Scientist: The target is the Peptidase M15A C-terminal domain-containing protein from Prevotellaceae.

Target sequence: MNRTINTIEKDFFLTPHFSLKEMTSSATATQLHITNCPNATQIARLKALCEHVLEPLRNRFGAIRITSGFRSERLNSALCANSLSQHTFGEAADIYVPNRERGLEMFHFICQHCTFDQLLLERKRKTPSFWLHVSYKSDRRYNRNMAVDLTDHYRDFK

Starting minibinder: LLEFLNDPDDPLAMIAELQKEYTPEEALKIIAEIRKELLKEAKSGEQRKKVERFYRVAKKLFEKFL

Here is the predicted structure of the unmutated complex.
Amino acid sequence: MNRTINTIEKDFFLTPHFSLKEMTSSATATQLHITNCPNATQIARLKALCEHVLEPLRNRFGAIRITSGFRSERLNSALCANSLSQHTFGEAADIYVPNRERGLEMFHFICQHCTFDQLLLERKRKTPSFWLHVSYKSDRRYNRNMAVDLTDHYRDFK
Amino acid sequence: LLEFLNDPDDPLAMIAELQKEYTPEEALKIIAEIRKELLKEAKSGEQRKKVERFYRVAKKLFEKFL
Repeated sequence: MNRTINTIEKDFFLTPHFSLKEMTSSATATQLHITNCPNATQIARLKALCEHVLEPLRNRFGAIRITSGFRSERLNSALCANSLSQHTFGEAADIYVPNRERGLEMFHFICQHCTFDQLLLERKRKTPSFWLHVSYKSDRRYNRNMAVDLTDHYRDFK
Repeated sequence: LLEFLNDPDDPLAMIAELQKEYTPEEALKIIAEIRKELLKEAKSGEQRKKVERFYRVAKKLFEKFL
């Protein structure tokens, strides 16, 4: 009977504007048939990230697109990502940035109004595309507020 | 080895991954070792300047968080 599976996979809101499905969705996971389901601890961490960073950001800038949230260890490996990734702990999200100017506004807003662990503004190699990587530790004492705008250093390596 | 310094996107991606993977203290040790290995390969003053620029930028970024 498929009802048990469907019930376990049912979506719900972690915070007013961010749902479990949104924070766990991955085209790569779907394409490769990889299960991407967080446990209760990881869900609690996702909720904290949404509450303390993503909701304030959404309230200021309107709807934001999460390109990567929670990653199971198998999904993370399939994306060729570092095994220690905060995405695997439910502590991180990658946010689509339409252009550098909007990215900078979002970056500075987070720096000024949020507590966070890591915040990076990154450029996708050889493209006009950008993203923000942000992480939040649910034990607030361990948030390091480490912010780097890597797009500002492109000229330093020419 | 030095080829990764030819495209700015490559050293910036390395710095991003180091920040995500390591503490600032660990990252500083790693970039010091990378600097040493790159200097062994450098054959010209220009190549050495590229290595030192990478090291200076990366070091400044990680020291900010000590």

Colleague: Every structure and effect on binding here is a model's informed guess, computed rather than measured.

Scientist: Real talk, are L to G at position 1 and E to Q at position 21 of the binder bad news for binding?

Colleague: No, predicted binding rises, and this variant becomes the reference. Position 1 has no lasting target contact either way. Q21 loses glutamate's charge but still lies against the target's N82 and hydrogen-bonds to it. Elsewhere, binder D7 gains a salt bridge to target R125. Neither substitution can be credited alone.

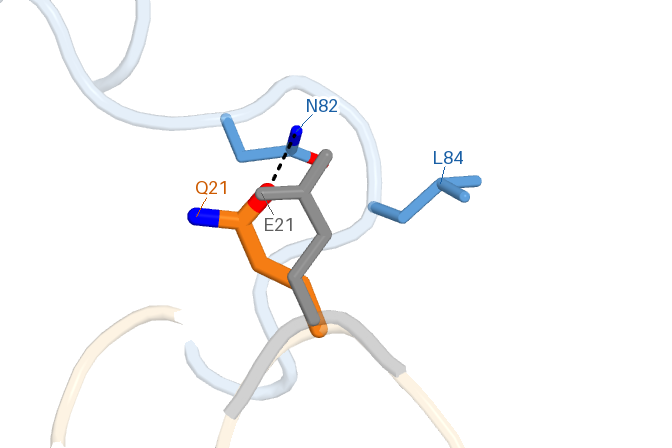
E to Q at position 21 near target N82 and L84, with the old side chain gray, the new one orange and target residues blue. In every panel, a dashed line is a polar contact in that particular model; the discussion ignores those that don't recur across predictions.

Scientist: Can I order P to F at position 8 with K to R at position 20 without worrying about losing binding?

Colleague: No, predicted binding drops sharply. In the reference, both sit in the binder's second helix: P8 nestles against target Y154, F157 and K158, while K20 lies along L120 and H133 and pairs with E122. The larger replacements may fit poorly, but the variant cannot be placed reliably, so its contacts are unknown.

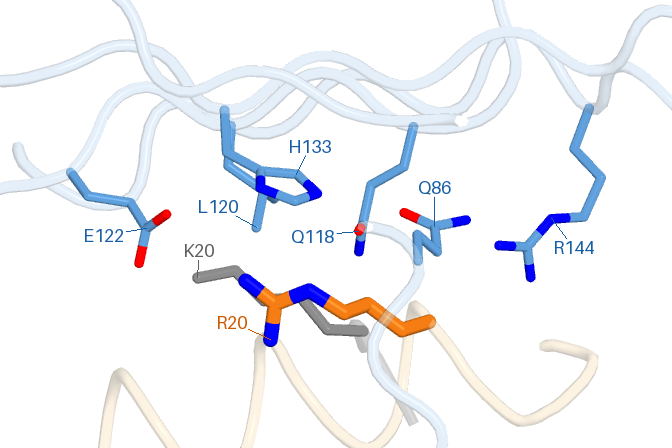
K to R at position 20, with target L120, E122 and H133.

Scientist: Characterise the effect of D to Y at position 9 with R to E at position 53.

Colleague: Strongly unfavourable, by prediction. Binder D9 touches target R125 and hydrogen-bonds to the K126 backbone. R53, in the binder's fourth helix, hydrogen-bonds to the backbone of target D156 and K158. Neither replacement keeps a stable contact, the binder shifts, and its V57 leaves D156. Glutamate cannot donate hydrogen bonds as arginine does, which may be part of the cost.

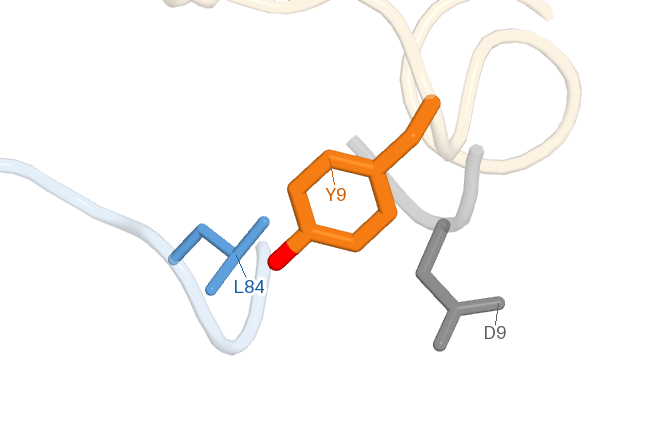
D to Y at position 9 near target L84, with the old binder laid onto the new pose.

Scientist: Would P to W at position 8 with R to E at position 53 compromise the binder's hold?

Colleague: Yes, the predicted loss is large, and no dependable arrangement emerges. Tryptophan puts a bulky ring where compact proline meets target Y154, F157 and K158, and glutamate reverses the charge beside target D156. Either could be responsible.

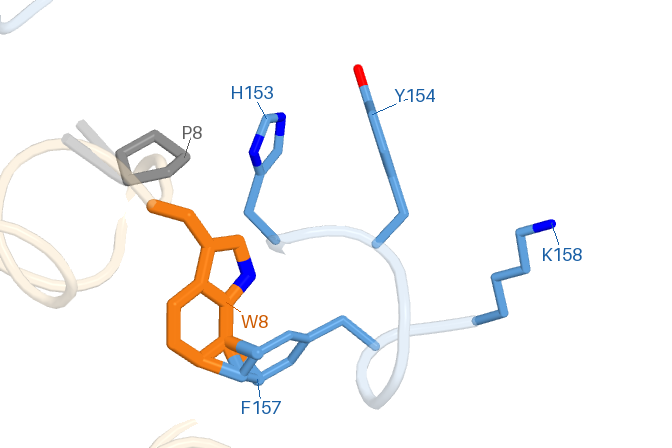
P to W at position 8, with target H153, Y154, F157 and K158.

Scientist: Does the variant with S to T at position 44 hold on more tightly?

Colleague: Seemingly not; its predicted grip stays similar, so the reference stands. This binder loop position is away from the target with either residue. Binder Q21 loses its hydrogen bond to target N82, apparently at little cost.

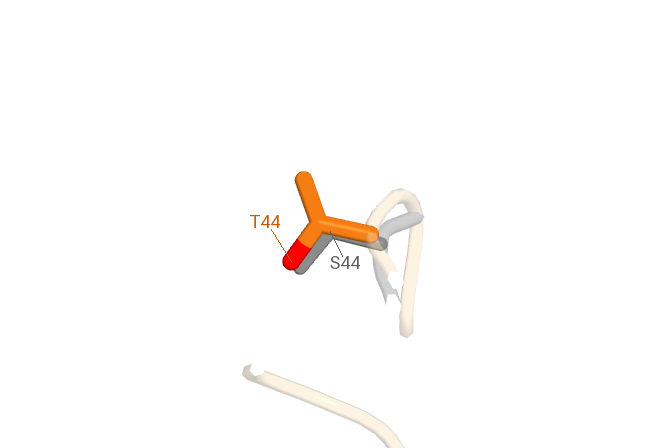
S to T at position 44, with no target residue close enough to draw.

Scientist: Is the interaction likely to be reinforced by L to I at position 12 with R to K at position 53?

Colleague: No, it is predicted to be undermined. Binder I12 meets target L150, H153, Y154 and F157, just as leucine does. K53 keeps the hydrogen bond to the target's D156 backbone but loses the one to K158. Arginine's broader, multi-donor tip may bridge that backbone better, though isoleucine's branching could also suit the helix less.

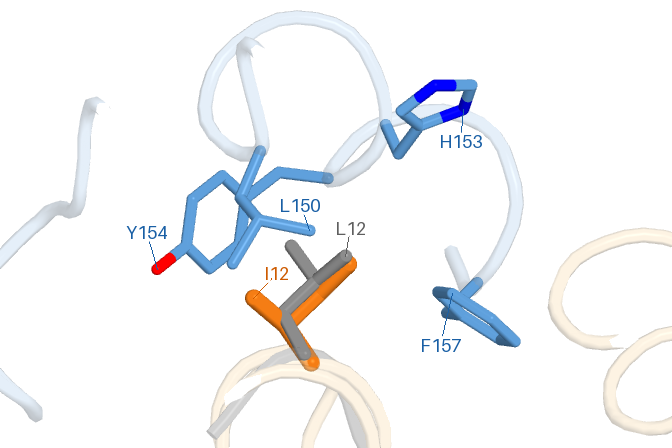
L to I at position 12, with target L150, H153, Y154 and F157.

Scientist: Is Q to F at position 19 bad news?

Colleague: No, good news: predicted binding rises, and this is the new reference. Binder Q19 rests on target L120 and M146 and hydrogen-bonds to the M146 backbone. Phenylalanine gives up that bond, keeps its own backbone bond to target Q118, and extends to V148. Covering this greasy patch on the target's strands seems worth more than the lost polar contact.

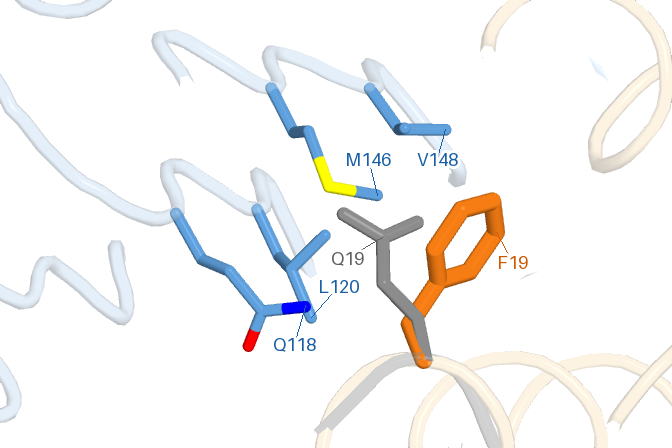
Q to F at position 19, with target Q118, L120, M146 and V148.

Scientist: Can I safely order P to I at position 11 with M to K at position 14?

Colleague: Yes, binding should improve by prediction, and both carry into the reference. Binder I11 leans on target F157, as proline does, while position 14 has no persistent contact either way. Binder R53 gains a hydrogen bond to the F157 backbone, but binder F54 leaves F157 and V57 leaves D156. These mixed changes don't clearly explain the gain.

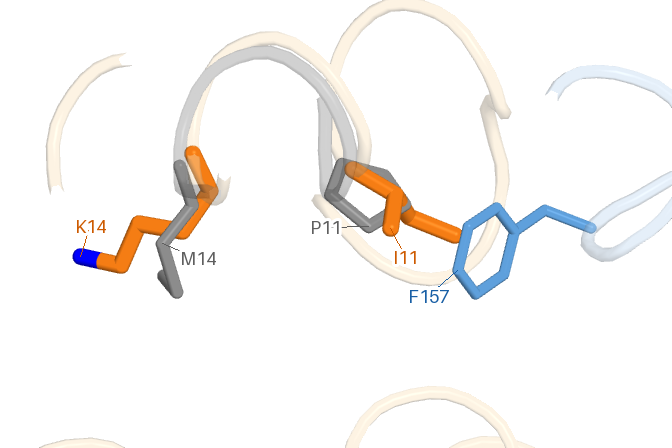
P to I at position 11 and M to K at position 14, with target F157.

Scientist: Characterise D to N at position 7 with A to S at position 16.

Colleague: Neutral: predicted binding is about the same, so neither is kept. Binder loop residue 7 only grazes target R125, charged or not. A16 brushes target L120, E122 and L150, and serine adds a hydrogen bond to E122. That bond may merely replace bonds to water.

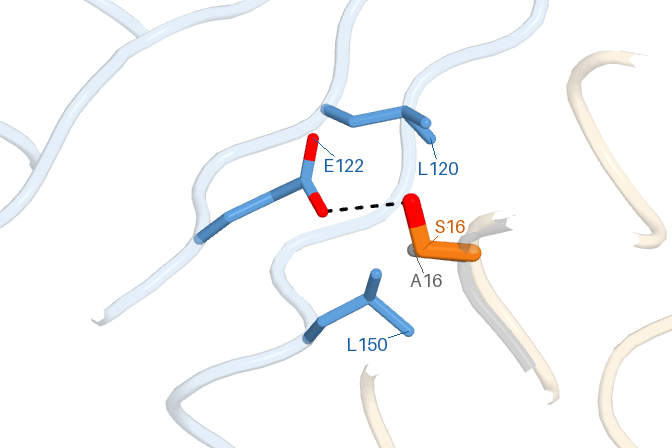
A to S at position 16, with target L120, E122 and L150.

Scientist: Would D to I at position 7 with F to M at position 19 compromise the hold?

Colleague: Yes, severely, in the prediction, and the variant has no trustworthy placement. Binder D7 only skims target R125, whereas F19 covers L120, M146 and V148. I suspect flexible methionine is a poor stand-in for the ring, but a greasy residue in the loop could hurt too.

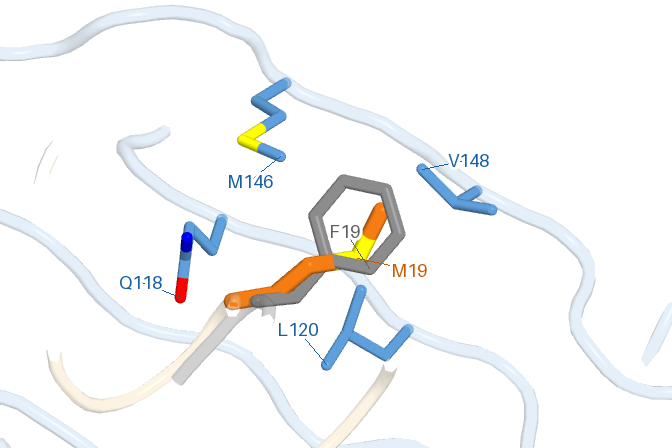
F to M at position 19, with target Q118, L120, M146 and V148.

Scientist: Does D to E at position 9 with K to R at position 20 give a tighter grip?

Colleague: Seemingly not; the predicted grip loosens. Both keep their salt bridges, binder E9 to target R123 and binder R20 to target E122. E9 even adds a hydrogen bond to the target's K126 backbone, and binder V57 regains D156. The contacts don't account for the decline.

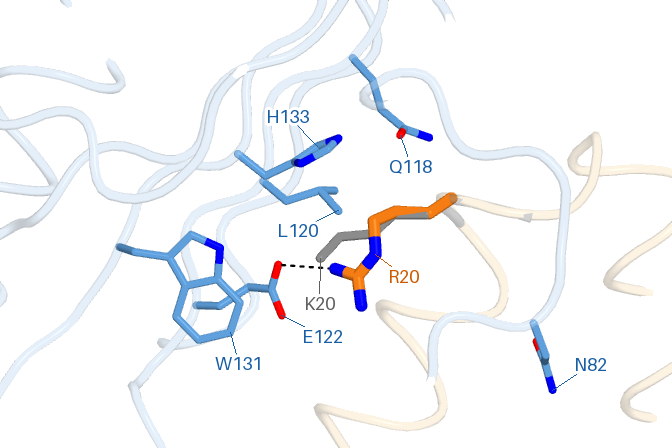
K to R at position 20, with target L120, E122, W131 and H133.

Scientist: Is the interaction reinforced by D to E at position 7?

Colleague: No, it is predicted to stay much as it is. The longer acid loses aspartate's faint touch on target R125, while binder D9 picks up contact with target Y154. Position 7 seems peripheral in this reference, which stays.

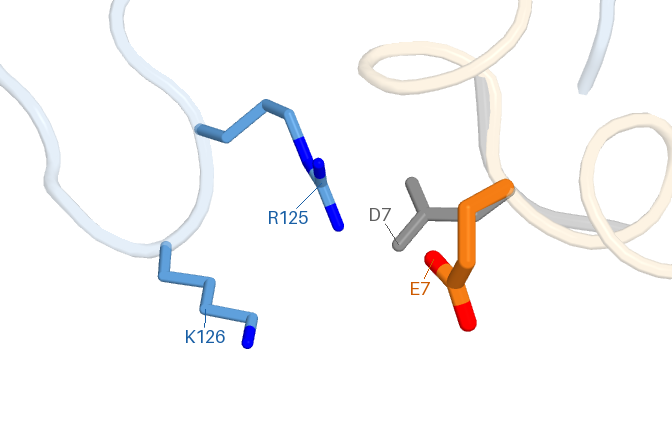
D to E at position 7, with target R125 and K126.

Scientist: Honestly, is D to N at position 10 bad news?

Colleague: No, the prediction is neutral news. Binder D10 forms a salt bridge with target R125, and uncharged asparagine hardly reaches it. That pairing apparently contributes little, perhaps because water competes for it. The reference keeps D10.

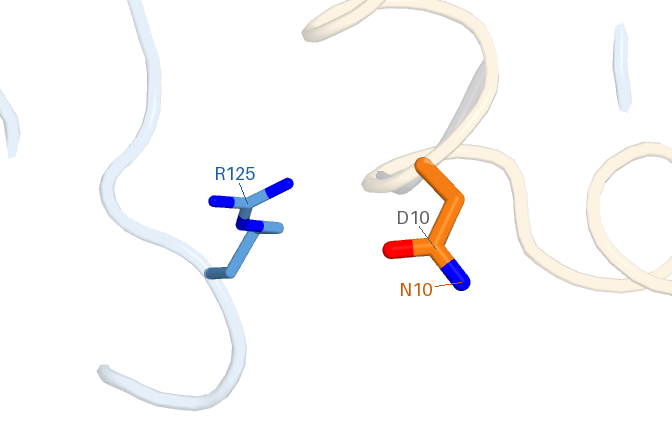
D to N at position 10, with target R125.

Scientist: Can I order K to N at position 20 with K to V at position 64 without losing binding?

Colleague: No, expect a large drop. Binder K20 lays its long chain along target L120 and H133 and offers its charge to E122. Short, neutral asparagine retains only a hydrogen bond to H133. Binder position 64 has no settled contact either way, so position 20 is the likelier cause, though it isn't isolated.

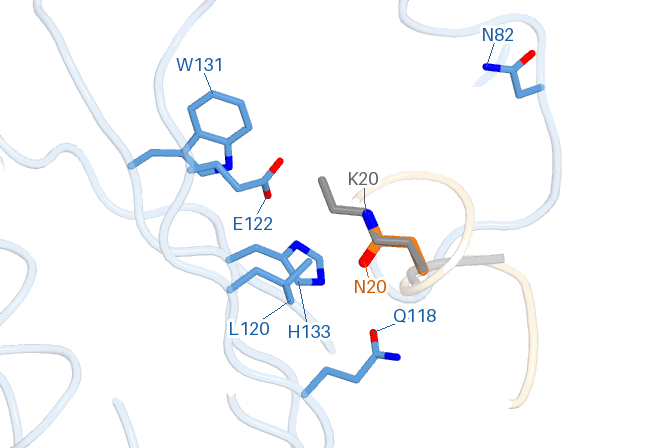
K to N at position 20, with target L120, E122 and H133.

Scientist: Characterise the effect of I to V at position 11.

Colleague: Neutral: predicted binding is essentially unaltered. Valine is one carbon smaller but still meets target F157, so either branched hydrophobic residue seems adequate. The reference keeps isoleucine.

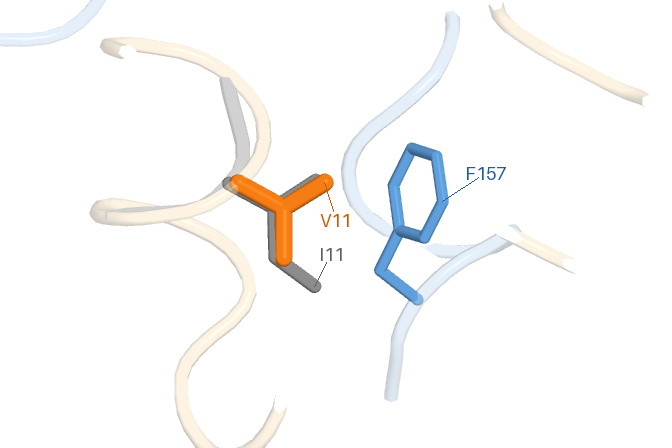
I to V at position 11, with target F157.

Scientist: Would F to S at position 19 with V to F at position 57 compromise the hold?

Colleague: Yes, the predicted hold is far weaker. Binder S19 hydrogen-bonds to target Q118 but abandons L120, M146 and V148. Binder F57 keeps valine's contact with target F157 and reaches H153, while binder I15 loses F157 and L61 loses H153. Uncovering the greasy patch probably hurts, and the new ring may crowd out its neighbours.

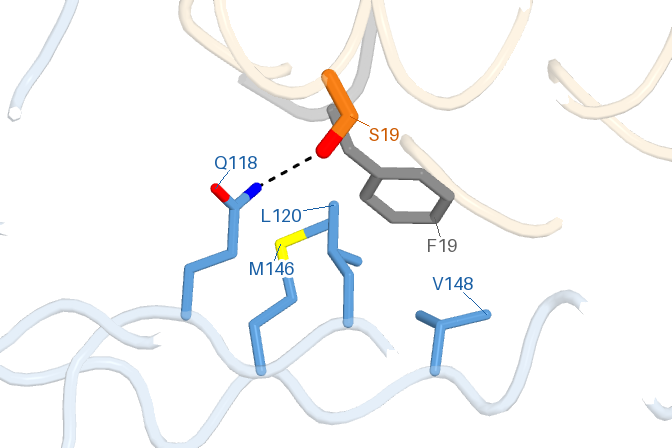
F to S at position 19, with target Q118, L120, M146 and V148.

Scientist: Does the variant with E to K at position 17 hold on more tightly?

Colleague: Seemingly not; the predicted grip is similar, and the reference is unchanged. Binder E17 only brushes target N82, and lysine makes no lasting contact, so charge here appears to matter little.

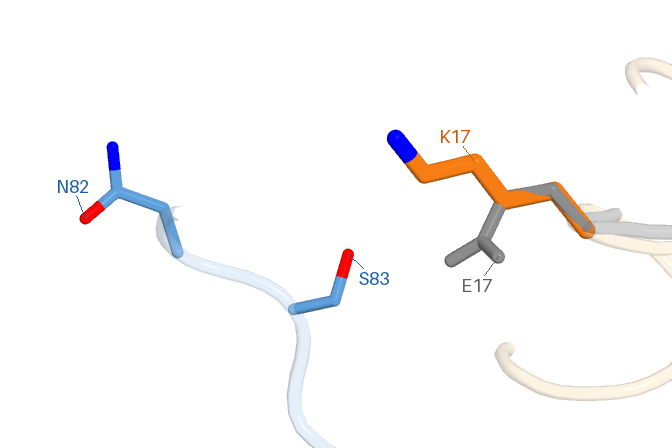
E to K at position 17, with target N82 and S83.

Scientist: Which design comes out best overall?

Colleague: The one carrying G1, I11, K14, F19 and Q21. It is predicted to bind far better than the start, with a confidently modelled interface.

Final sequence: GLEFLNDPDDILAKIAELFKQYTPEEALKIIAEIRKELLKEAKSGEQRKKVERFYRVAKKLFEKFL

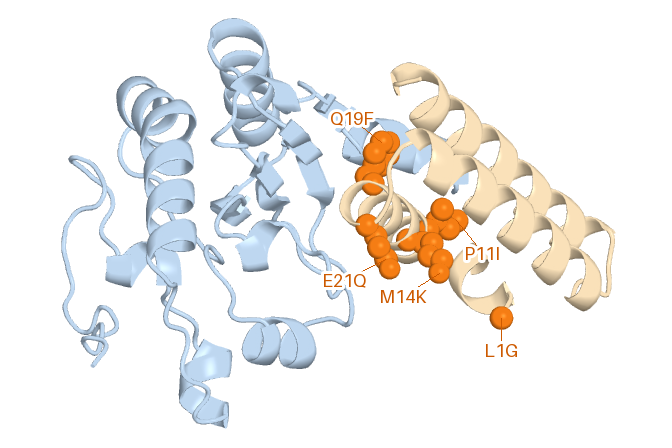
The final complex, with the target pale blue, the binder pale orange and side chains that differ from the start as orange spheres.

Scientist: So what does this target want from a binder?

Colleague: The predictions favour covering two hydrophobic areas. Target L120, M146 and V148 suit phenylalanine at binder position 19, the only gain traced to a single substitution, with binder P24 and F65 alongside. The target helix bearing H153, Y154 and F157 takes nonpolar side chains from binder P8, I11 or V11, L12, I15, V57 and L61.

Around these, they favour binder K20 reaching target E122, R53 bonding to the target backbone around F157 and K158, and D9 facing target R123. Binder positions 10, 17 and 44 tolerate the changes tried, as does position 7 when it stays polar.

They argue against large aromatics at 8 or 57, giving up the ring at 19, and replacing D9, K20 or R53, even with the same charge. Those cautions all come from paired substitutions, so individual blame is uncertain. Nor is an extra hydrogen bond enough by itself to improve predicted binding.